How can a small helical protein grip a surface where greasy side chains lie among charged and polar ones? It has to cover the former while compensating the latter for the water they lose. The target here is a four helix bundle protein from Bacillales, with a site made of helices and an N-terminal loop, and the binder is a 64-residue minibinder.

Target sequence: MWVPDFRKNALYQRSLDLAHEVYRTVEEDGENIEETEAIQLRKRVVRITKKITHAIVQQNIKMKFKSLNEAKLELELLLKQVYKLCDKKRIDEFNGFNIDYYADQVIKLTNHYFGKYRKEKPSCKD

Starting binder: MSPELRRMQDELIRDYLDRTRPLGAEYRRLRRAGDGEGAARVASLTRQIKAEFEEYFFDLYALS

The predicted pose of the binder on its target:
């Protein structure tokens, strides 16, 4: 079966960059983060990368939108969790801003691909 | 996609991130210490690990 080479896709690469940043933050600030929250943060970025990769390789337009929407939801939940931990001084403020930077780039690329796929099938959503 | 394939995807991504996380920390330590040669070696190893992971991750989709 033909599979798009997602390795060159900017959305996929940015999602890996985000995942790295979260893993780095959990290690750097790990003394201040409860283990259950560290596990949740790591699991979220893995899910985000998976949902994005699935959206890229999925041939069905409706399934592409579903995967992208699920990735956006996980991104919003990630940021909510990070902001909460920053407010509690469990994550350093600089690390929190850095995660927000990468997450925002992933969100912007996700929205770009929503527009691209909608143009391919503009009537499917309406 | 089967539950087994979904689990394999999770494991590949987690393993990649777990392998490269300490290398990122080591890179920054070497940069702060002024050891540019050491930092370059760590960056090269990190790139090799990423390329290996991406090959397996892509193959998993191609085989499913």
């Amino acid at each position: 079966m033909w599979v798009p080479d997602f390795r060159k896709n900017a959305l996929y690469q940015r999602s890996l960059d985000l995942a790295h940043e979260v893993y780095r933050t959990v290690e750097e600030d790990g003394e201040n983060i409860e283990e259950t929250e560290a596990i949740q943060l790591r699991k979220r970025v893995v899910r985000i990368t998976k949902k994005i990769t699935h959206a890229i390789v999925q041939q069905n337009i409706k399934m592409k939108f579903k995967s992208l929407n699920e990735a956006k939801l996980e991104l919003e939940l990630l940021l909510k969790q990070v902001y909460k931990l920053c407010d509690k001084k469990r994550i350093d403020e600089f690390n929190g801003f850095n995660i927000d930077y990468y997450a925002d780039q992933v969100i912007k690329l996700t929205n770009h691909y929503f527009g691209k796929y909608r143009k391919e099938k503009p009537s499917c959503k309406d | 996609m089967s539950p087994e394939l979904r689990r394999m995807q999770d494991e590949l991504i987690r393993d990649y991130l777990d392998r490269t996380r300490p290398l990122g920390a080591e890179y920054r330590r070497l940069r702060r210490a002024g050891d540019g040669e050491g930092a370059a070696r760590v960056a090269s190893l990190t790139r090799q690990i990423k390329a290996e992971f991406e090959e397996y991750f892509f193959d998993l989709y191609a085989l499913s």

All structures and binding outcomes below are computational estimates, and none has been measured. Each candidate is made from, and compared with, the baseline, meaning the best design so far. Replacements are always in the binder.

What happens on changing glutamine 9 to isoleucine in the first helix?

Prediction: The replacement is predicted to be very harmful. Gln9 rests against target Lys50, whereas the candidate has no reliable bound arrangement. A flexible, polar amide may suit that charged neighbour better than a branched hydrocarbon does.

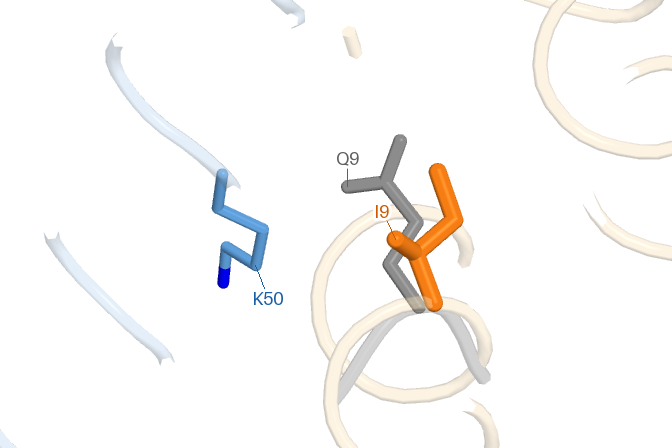
Glutamine 9 to isoleucine near target Lys50, overlaid on the baseline pose, with the old side chain gray, the new one orange and the target blue. These views use one predicted model apiece and draw its polar contacts as dashes; the text follows the consensus of the predictions, so the two can differ.

What about glutamine 9 to alanine together with glycine 24 to arginine, both in the first helix?

Prediction: This pair is predicted to be very harmful. Gln9 lies against target Lys50 and Gly24 has no consistent partner, but the candidate cannot be placed with confidence. Losing the glutamine could be enough, or the new arginine could repel target Arg24; the effects are not separated.

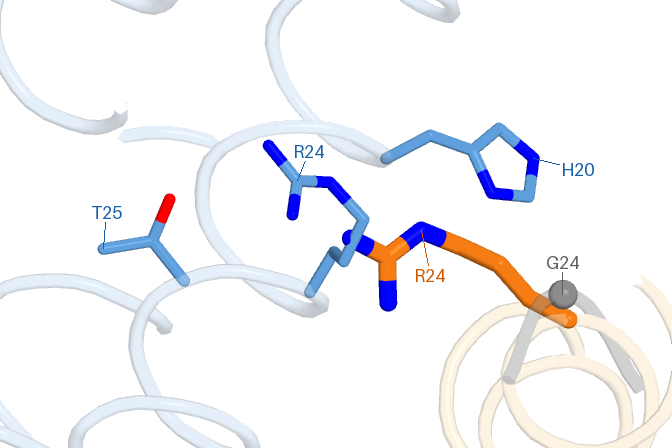
Glycine 24 to arginine, overlaid on the baseline pose, with target His20, Arg24 and Thr25.

How does the binder respond to aspartate 18 to proline plus lysine 50 to arginine?

Prediction: Together they are predicted to be very harmful, leaving no dependable complex. In the baseline, Asp18 only grazes target Tyr23, and binder Lys50, in the second helix, hydrogen bonds to target Gln13. Proline lacks a backbone amide hydrogen and may distort the first helix, although either replacement could contribute.

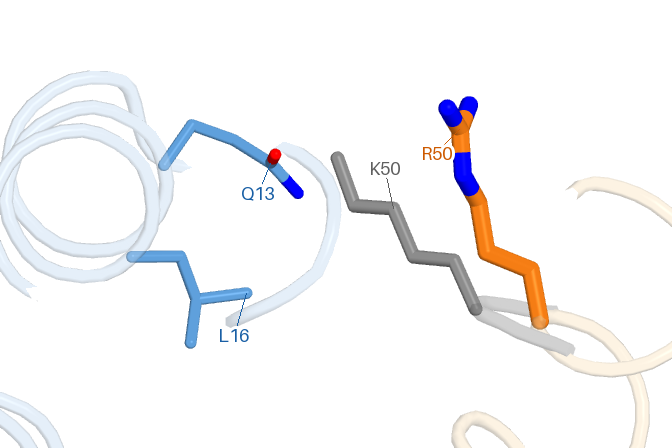
Lysine 50 to arginine, overlaid on the baseline pose, with target Gln13 and Leu16.

What follows from changing aspartate 10 to alanine?

Prediction: Alanine here is predicted to be very harmful. Asp10, in the first helix, forms a salt bridge with target Lys50, and without it no convincing pose emerges. The charge pair probably helps locate this end of the helix.

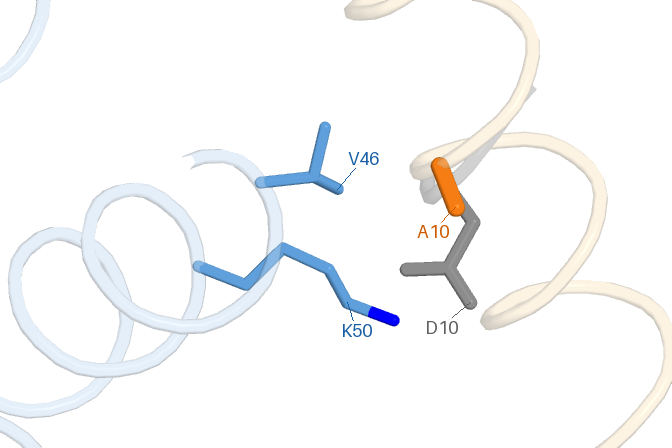
Aspartate 10 to alanine, with target Val46 and Lys50.

Midway along the first helix, what does threonine 20 to asparagine do?

Prediction: It is predicted to be harmless, with no real gain, so the starting design remains the baseline. Thr20 hardly reaches target His20, while Asn20 lies against it and forms a hydrogen bond. Binder Arg21, however, loses contact with target Tyr23, which may cancel any benefit.

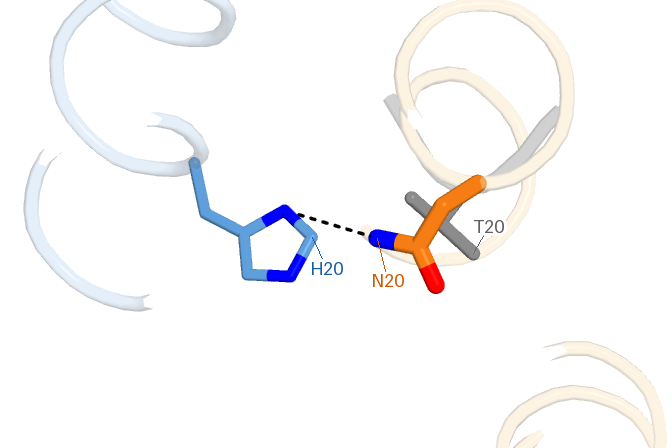
Threonine 20 to asparagine, with target His20.

One position along, how does arginine 21 to leucine fare?

Prediction: This replacement is predicted to be helpful, and the candidate becomes the baseline. Arg21 touched target Tyr23 and formed a salt bridge with Glu27; Leu21 nestles among target His20, Tyr23, Arg24 and Glu27. Binder Thr20 gains a hydrogen bond to target His20, while binder Arg28 loses its contact with target Arg24 and its salt bridge to target Glu28. Compact packing against rings and the carbon stems of charged residues seems to outweigh the lost charge pairs.

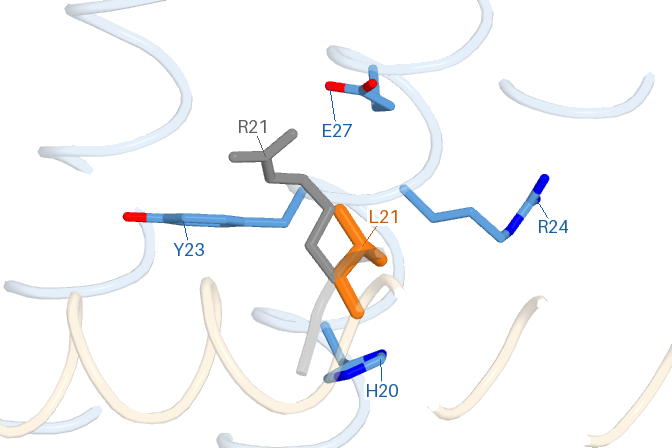
Arginine 21 to leucine, with target His20, Tyr23, Arg24 and Glu27.

With Leu21 in place, what is the effect of glutamate 54 to asparagine in the second helix?

Prediction: The change is predicted to be harmful. Glu54 lies against target Arg7 and Tyr12 and hydrogen bonds to Tyr12 and Gln13. Asn54 keeps the Arg7 contact and the bond to Tyr12 but loses the rest. Shorter reach, or the missing negative charge beside the arginine, could be responsible.

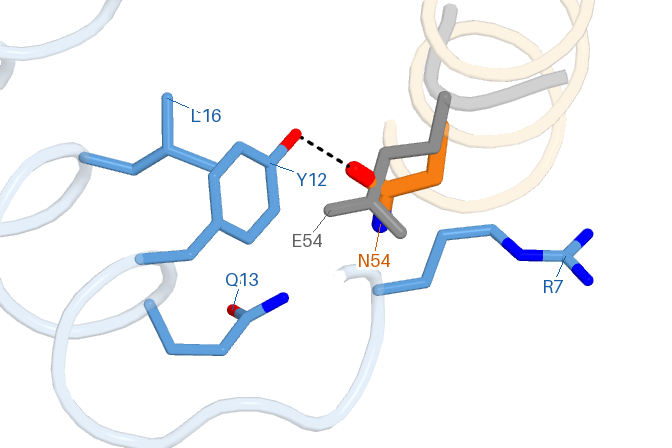
Glutamate 54 to asparagine, with target Arg7, Tyr12, Gln13 and Leu16.

A helical turn away, what comes of phenylalanine 58 to isoleucine?

Prediction: Isoleucine is predicted to be harmless but no better, and Phe58 stays. The ring covers Val3 and Phe6 in the target's loop, whereas Ile58 reaches only Phe6. Binder Tyr61 gains a hydrogen bond to target Thr53, perhaps offsetting the reduced coverage.

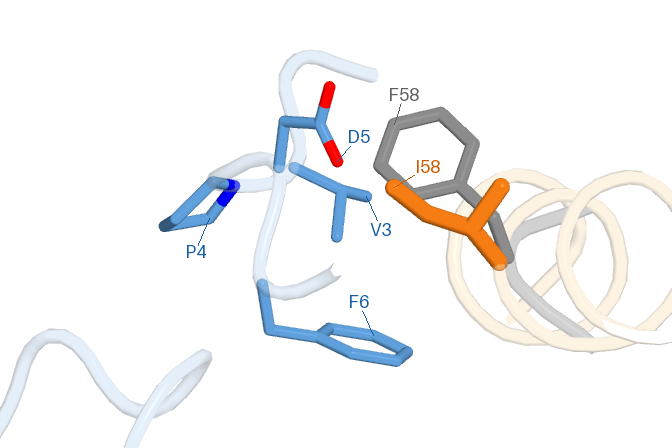
Phenylalanine 58 to isoleucine, with target Val3, Pro4, Asp5 and Phe6.

What if the replacement is lysine 50 to threonine?

Prediction: This is predicted to be very harmful. Binder Lys50 hydrogen bonds to target Gln13, and the threonine candidate finds no trustworthy placement. Threonine is probably too short to span the gap, and its branching is less favorable in a helix.

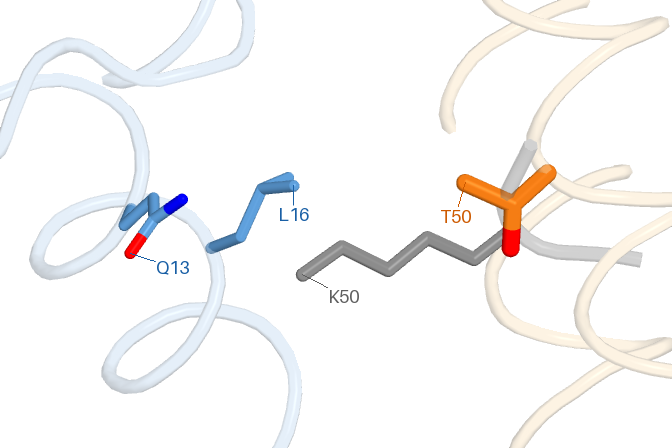
Lysine 50 to threonine, with target Gln13 and Leu16.

Near the binder's C-terminus, what does alanine 62 to tyrosine bring?

Prediction: The replacement is predicted to be neutral and is not carried forward. Ala62 just brushes target Met1 and Val3, while Tyr62 settles against Val3. Contact near a chain end, which may be mobile, apparently adds little.

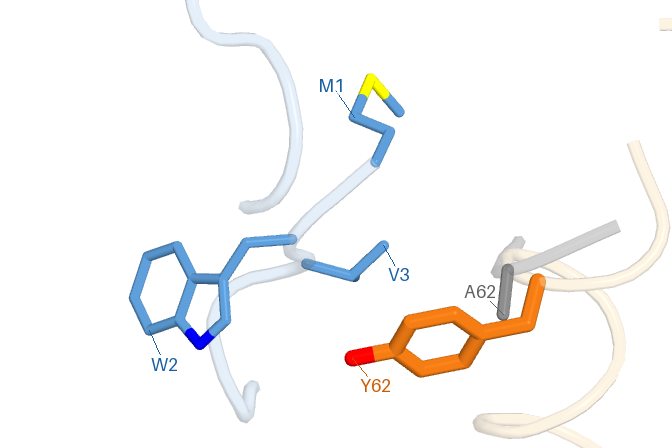
Alanine 62 to tyrosine, with target Met1, Trp2 and Val3.

Back in the first helix, how does leucine 17 to asparagine compare?

Prediction: Asparagine is predicted to be very harmful. Leu17 fits against target Ala19, His20 and Tyr23, and the candidate yields no credible complex. The two side chains are broadly similar in size, which suggests that the cost comes from placing a polar amide on a patch that needs hydrocarbon.

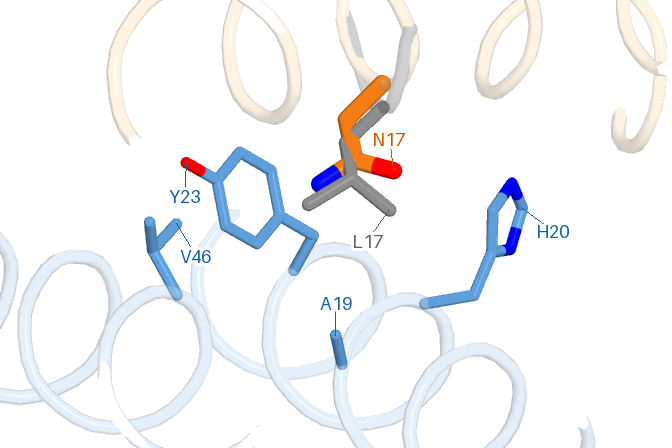
Leucine 17 to asparagine, overlaid on the baseline pose, with target Ala19, His20, Tyr23 and Val46.

What results from glutamate 54 to serine?

Prediction: Serine is predicted to be harmful. It keeps the glutamate's contacts with target Arg7 and Tyr12 but loses the hydrogen bond to Gln13. Elsewhere, binder Arg28 pairs with target Glu28, and binder Lys50 meets target Leu16 and pairs with Asp17, without making up the difference. As with asparagine, lost length or charge is a plausible cause.

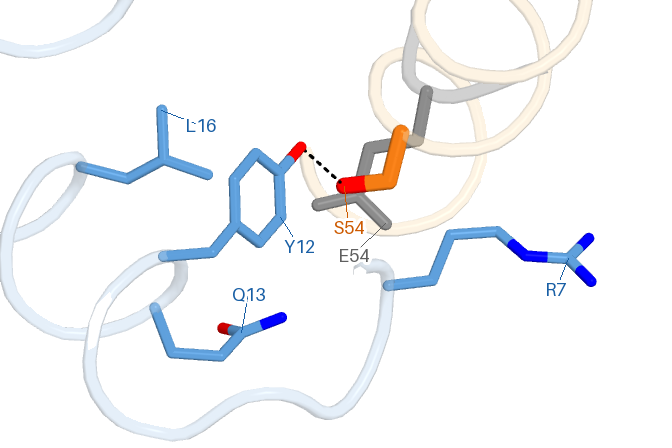
Glutamate 54 to serine, with target Arg7, Tyr12, Gln13 and Leu16.

How does lysine 50 to arginine behave on its own?

Prediction: Alone, it is predicted to be harmful. Arg50 retains the lysine's hydrogen bond to target Gln13 and adds contact with target Leu16 and a salt bridge to Asp17. These contacts do not explain the decline.

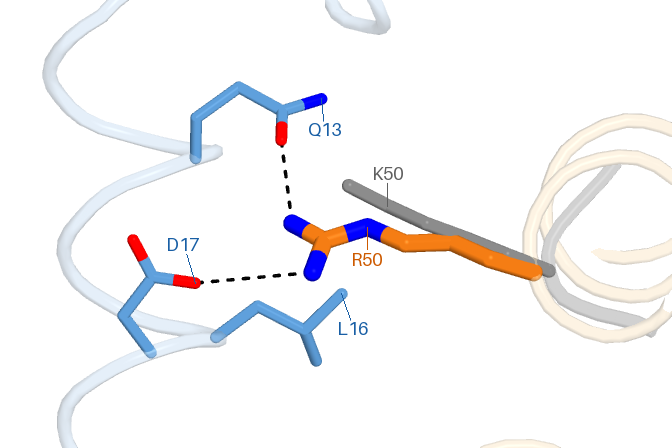
Lysine 50 to arginine, with target Gln13, Leu16 and Asp17.

Early in the first helix, what does arginine 6 to serine do?

Prediction: It is predicted to be helpful, and Ser6 joins Leu21 in the baseline. Arg6 only skimmed target Lys50, whereas Ser6 hydrogen bonds to it. A small hydroxyl group likely suits this lysine better than another positive charge.

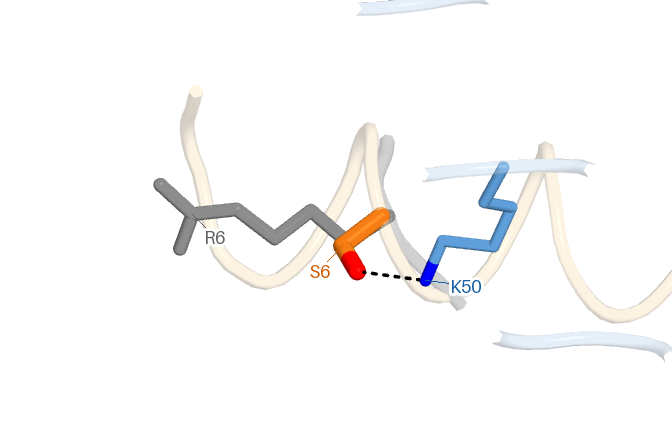
Arginine 6 to serine, with target Lys50.

What happens when arginine 14 to alanine, in the first helix, accompanies phenylalanine 57 to isoleucine, in the second?

Prediction: The pair is predicted to be helpful, and both enter the baseline. Position 14 has only glancing contact with target Tyr23 and Val46, before and after. Phe57 touched target Phe6, Tyr12 and Thr53, while Ile57 keeps only Phe6. Binder Glu54 also loses its bond to target Gln13, so that bond appears dispensable, and binder Tyr61 leaves target Phe6. The contacts do not account for the gain, and neither replacement can be credited alone.

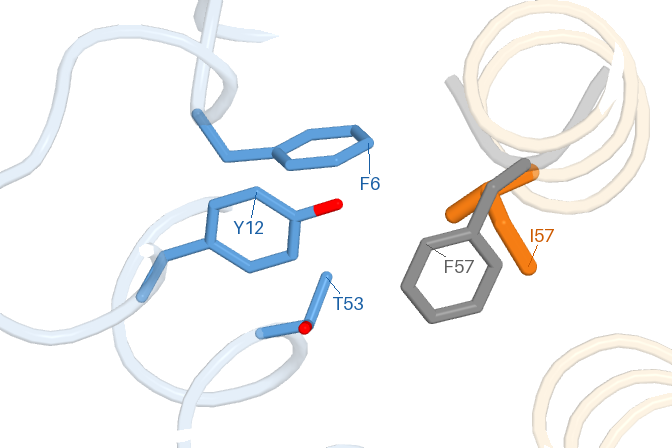
Phenylalanine 57 to isoleucine, with target Phe6, Tyr12 and Thr53.

On this baseline, what is the effect of leucine 17 to glutamine with glutamate 54 to tyrosine?

Prediction: The combination is predicted to be very harmful, with no well-defined binding mode. It removes both the leucine facing target Ala19, His20 and Tyr23 and the glutamate beside target Arg7 and Tyr12. Polarity at position 17 and lost charge at 54 would each fit earlier outcomes, but their shares are unknown.

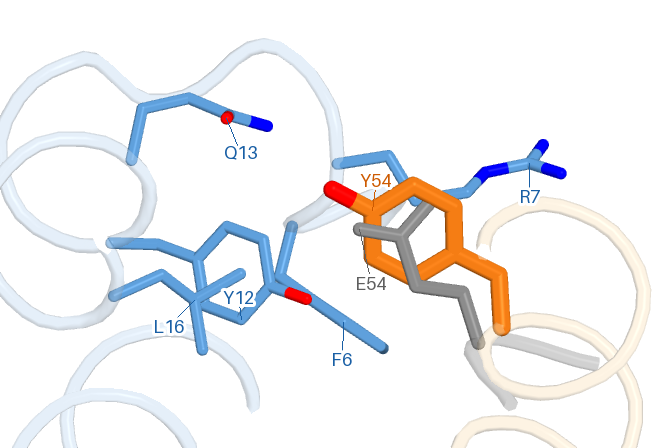
Glutamate 54 to tyrosine, overlaid on the baseline pose, with target Phe6, Arg7, Tyr12, Gln13 and Leu16.

How does tyrosine 61 to phenylalanine, in the second helix, turn out?

Prediction: Removing the hydroxyl is predicted to be harmful. Tyr61 contacts target Val3, Thr53, His54 and Val57 and hydrogen bonds to the His54 backbone. Phe61 loses that bond and trades Val3 for target Lys50. Binder Met1 and Gln9 gain contacts with target His54, while binder Leu21 loses target Glu27. The hydroxyl may hold the ring, and with it the binder, in position.

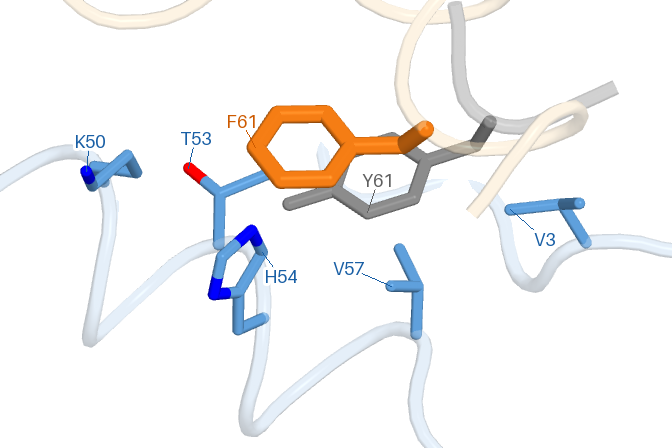
Tyrosine 61 to phenylalanine, with target Val3, Lys50, Thr53, His54 and Val57.

The best design of the series combines arginine 6 to serine, arginine 14 to alanine, arginine 21 to leucine and phenylalanine 57 to isoleucine. It is predicted to be far better than the start, and its interface is modelled with confidence.

Final binder: MSPELSRMQDELIADYLDRTLPLGAEYRRLRRAGDGEGAARVASLTRQIKAEFEEYIFDLYALS

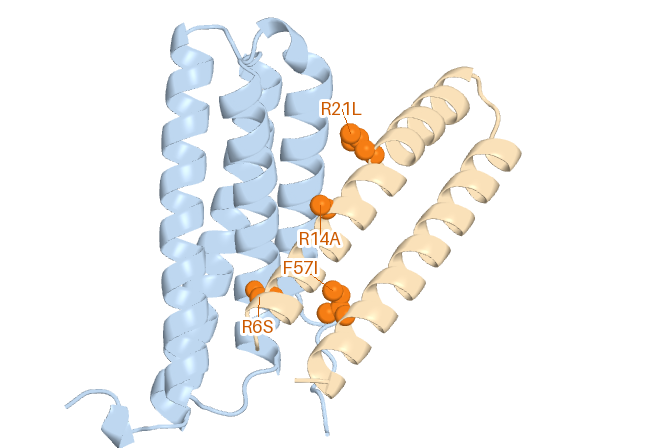
The whole final complex, with the target pale blue, the binder pale orange and the side chains that differ from the start as orange spheres.

Along the binder's first helix, the predictions favor polar and acidic partners for target Lys50, supplied by Ser6, Gln9 and Asp10. Beyond these they favor hydrocarbon, with Leu17 and Leu21 around target Tyr23. Binder Ile13, against target Val46, Thr49 and Lys50, and binder Tyr16 and Phe53, against target Leu16, extend the modelled packing but were not varied. Either threonine or asparagine at position 20 can hydrogen bond to target His20.

Along the second helix, the predictions favor lysine at 50 facing target Gln13, glutamate at 54 beside target Arg7 and Tyr12, hydrophobic residues at 57 and 58 against target Phe6, and tyrosine at 61 reaching the backbone of target His54. They argue against nonpolar replacements at 9 and 10, a polar amide at 17, arginine at 6, 21 or 50, threonine at 50, short neutral side chains at 54 and loss of the hydroxyl at 61.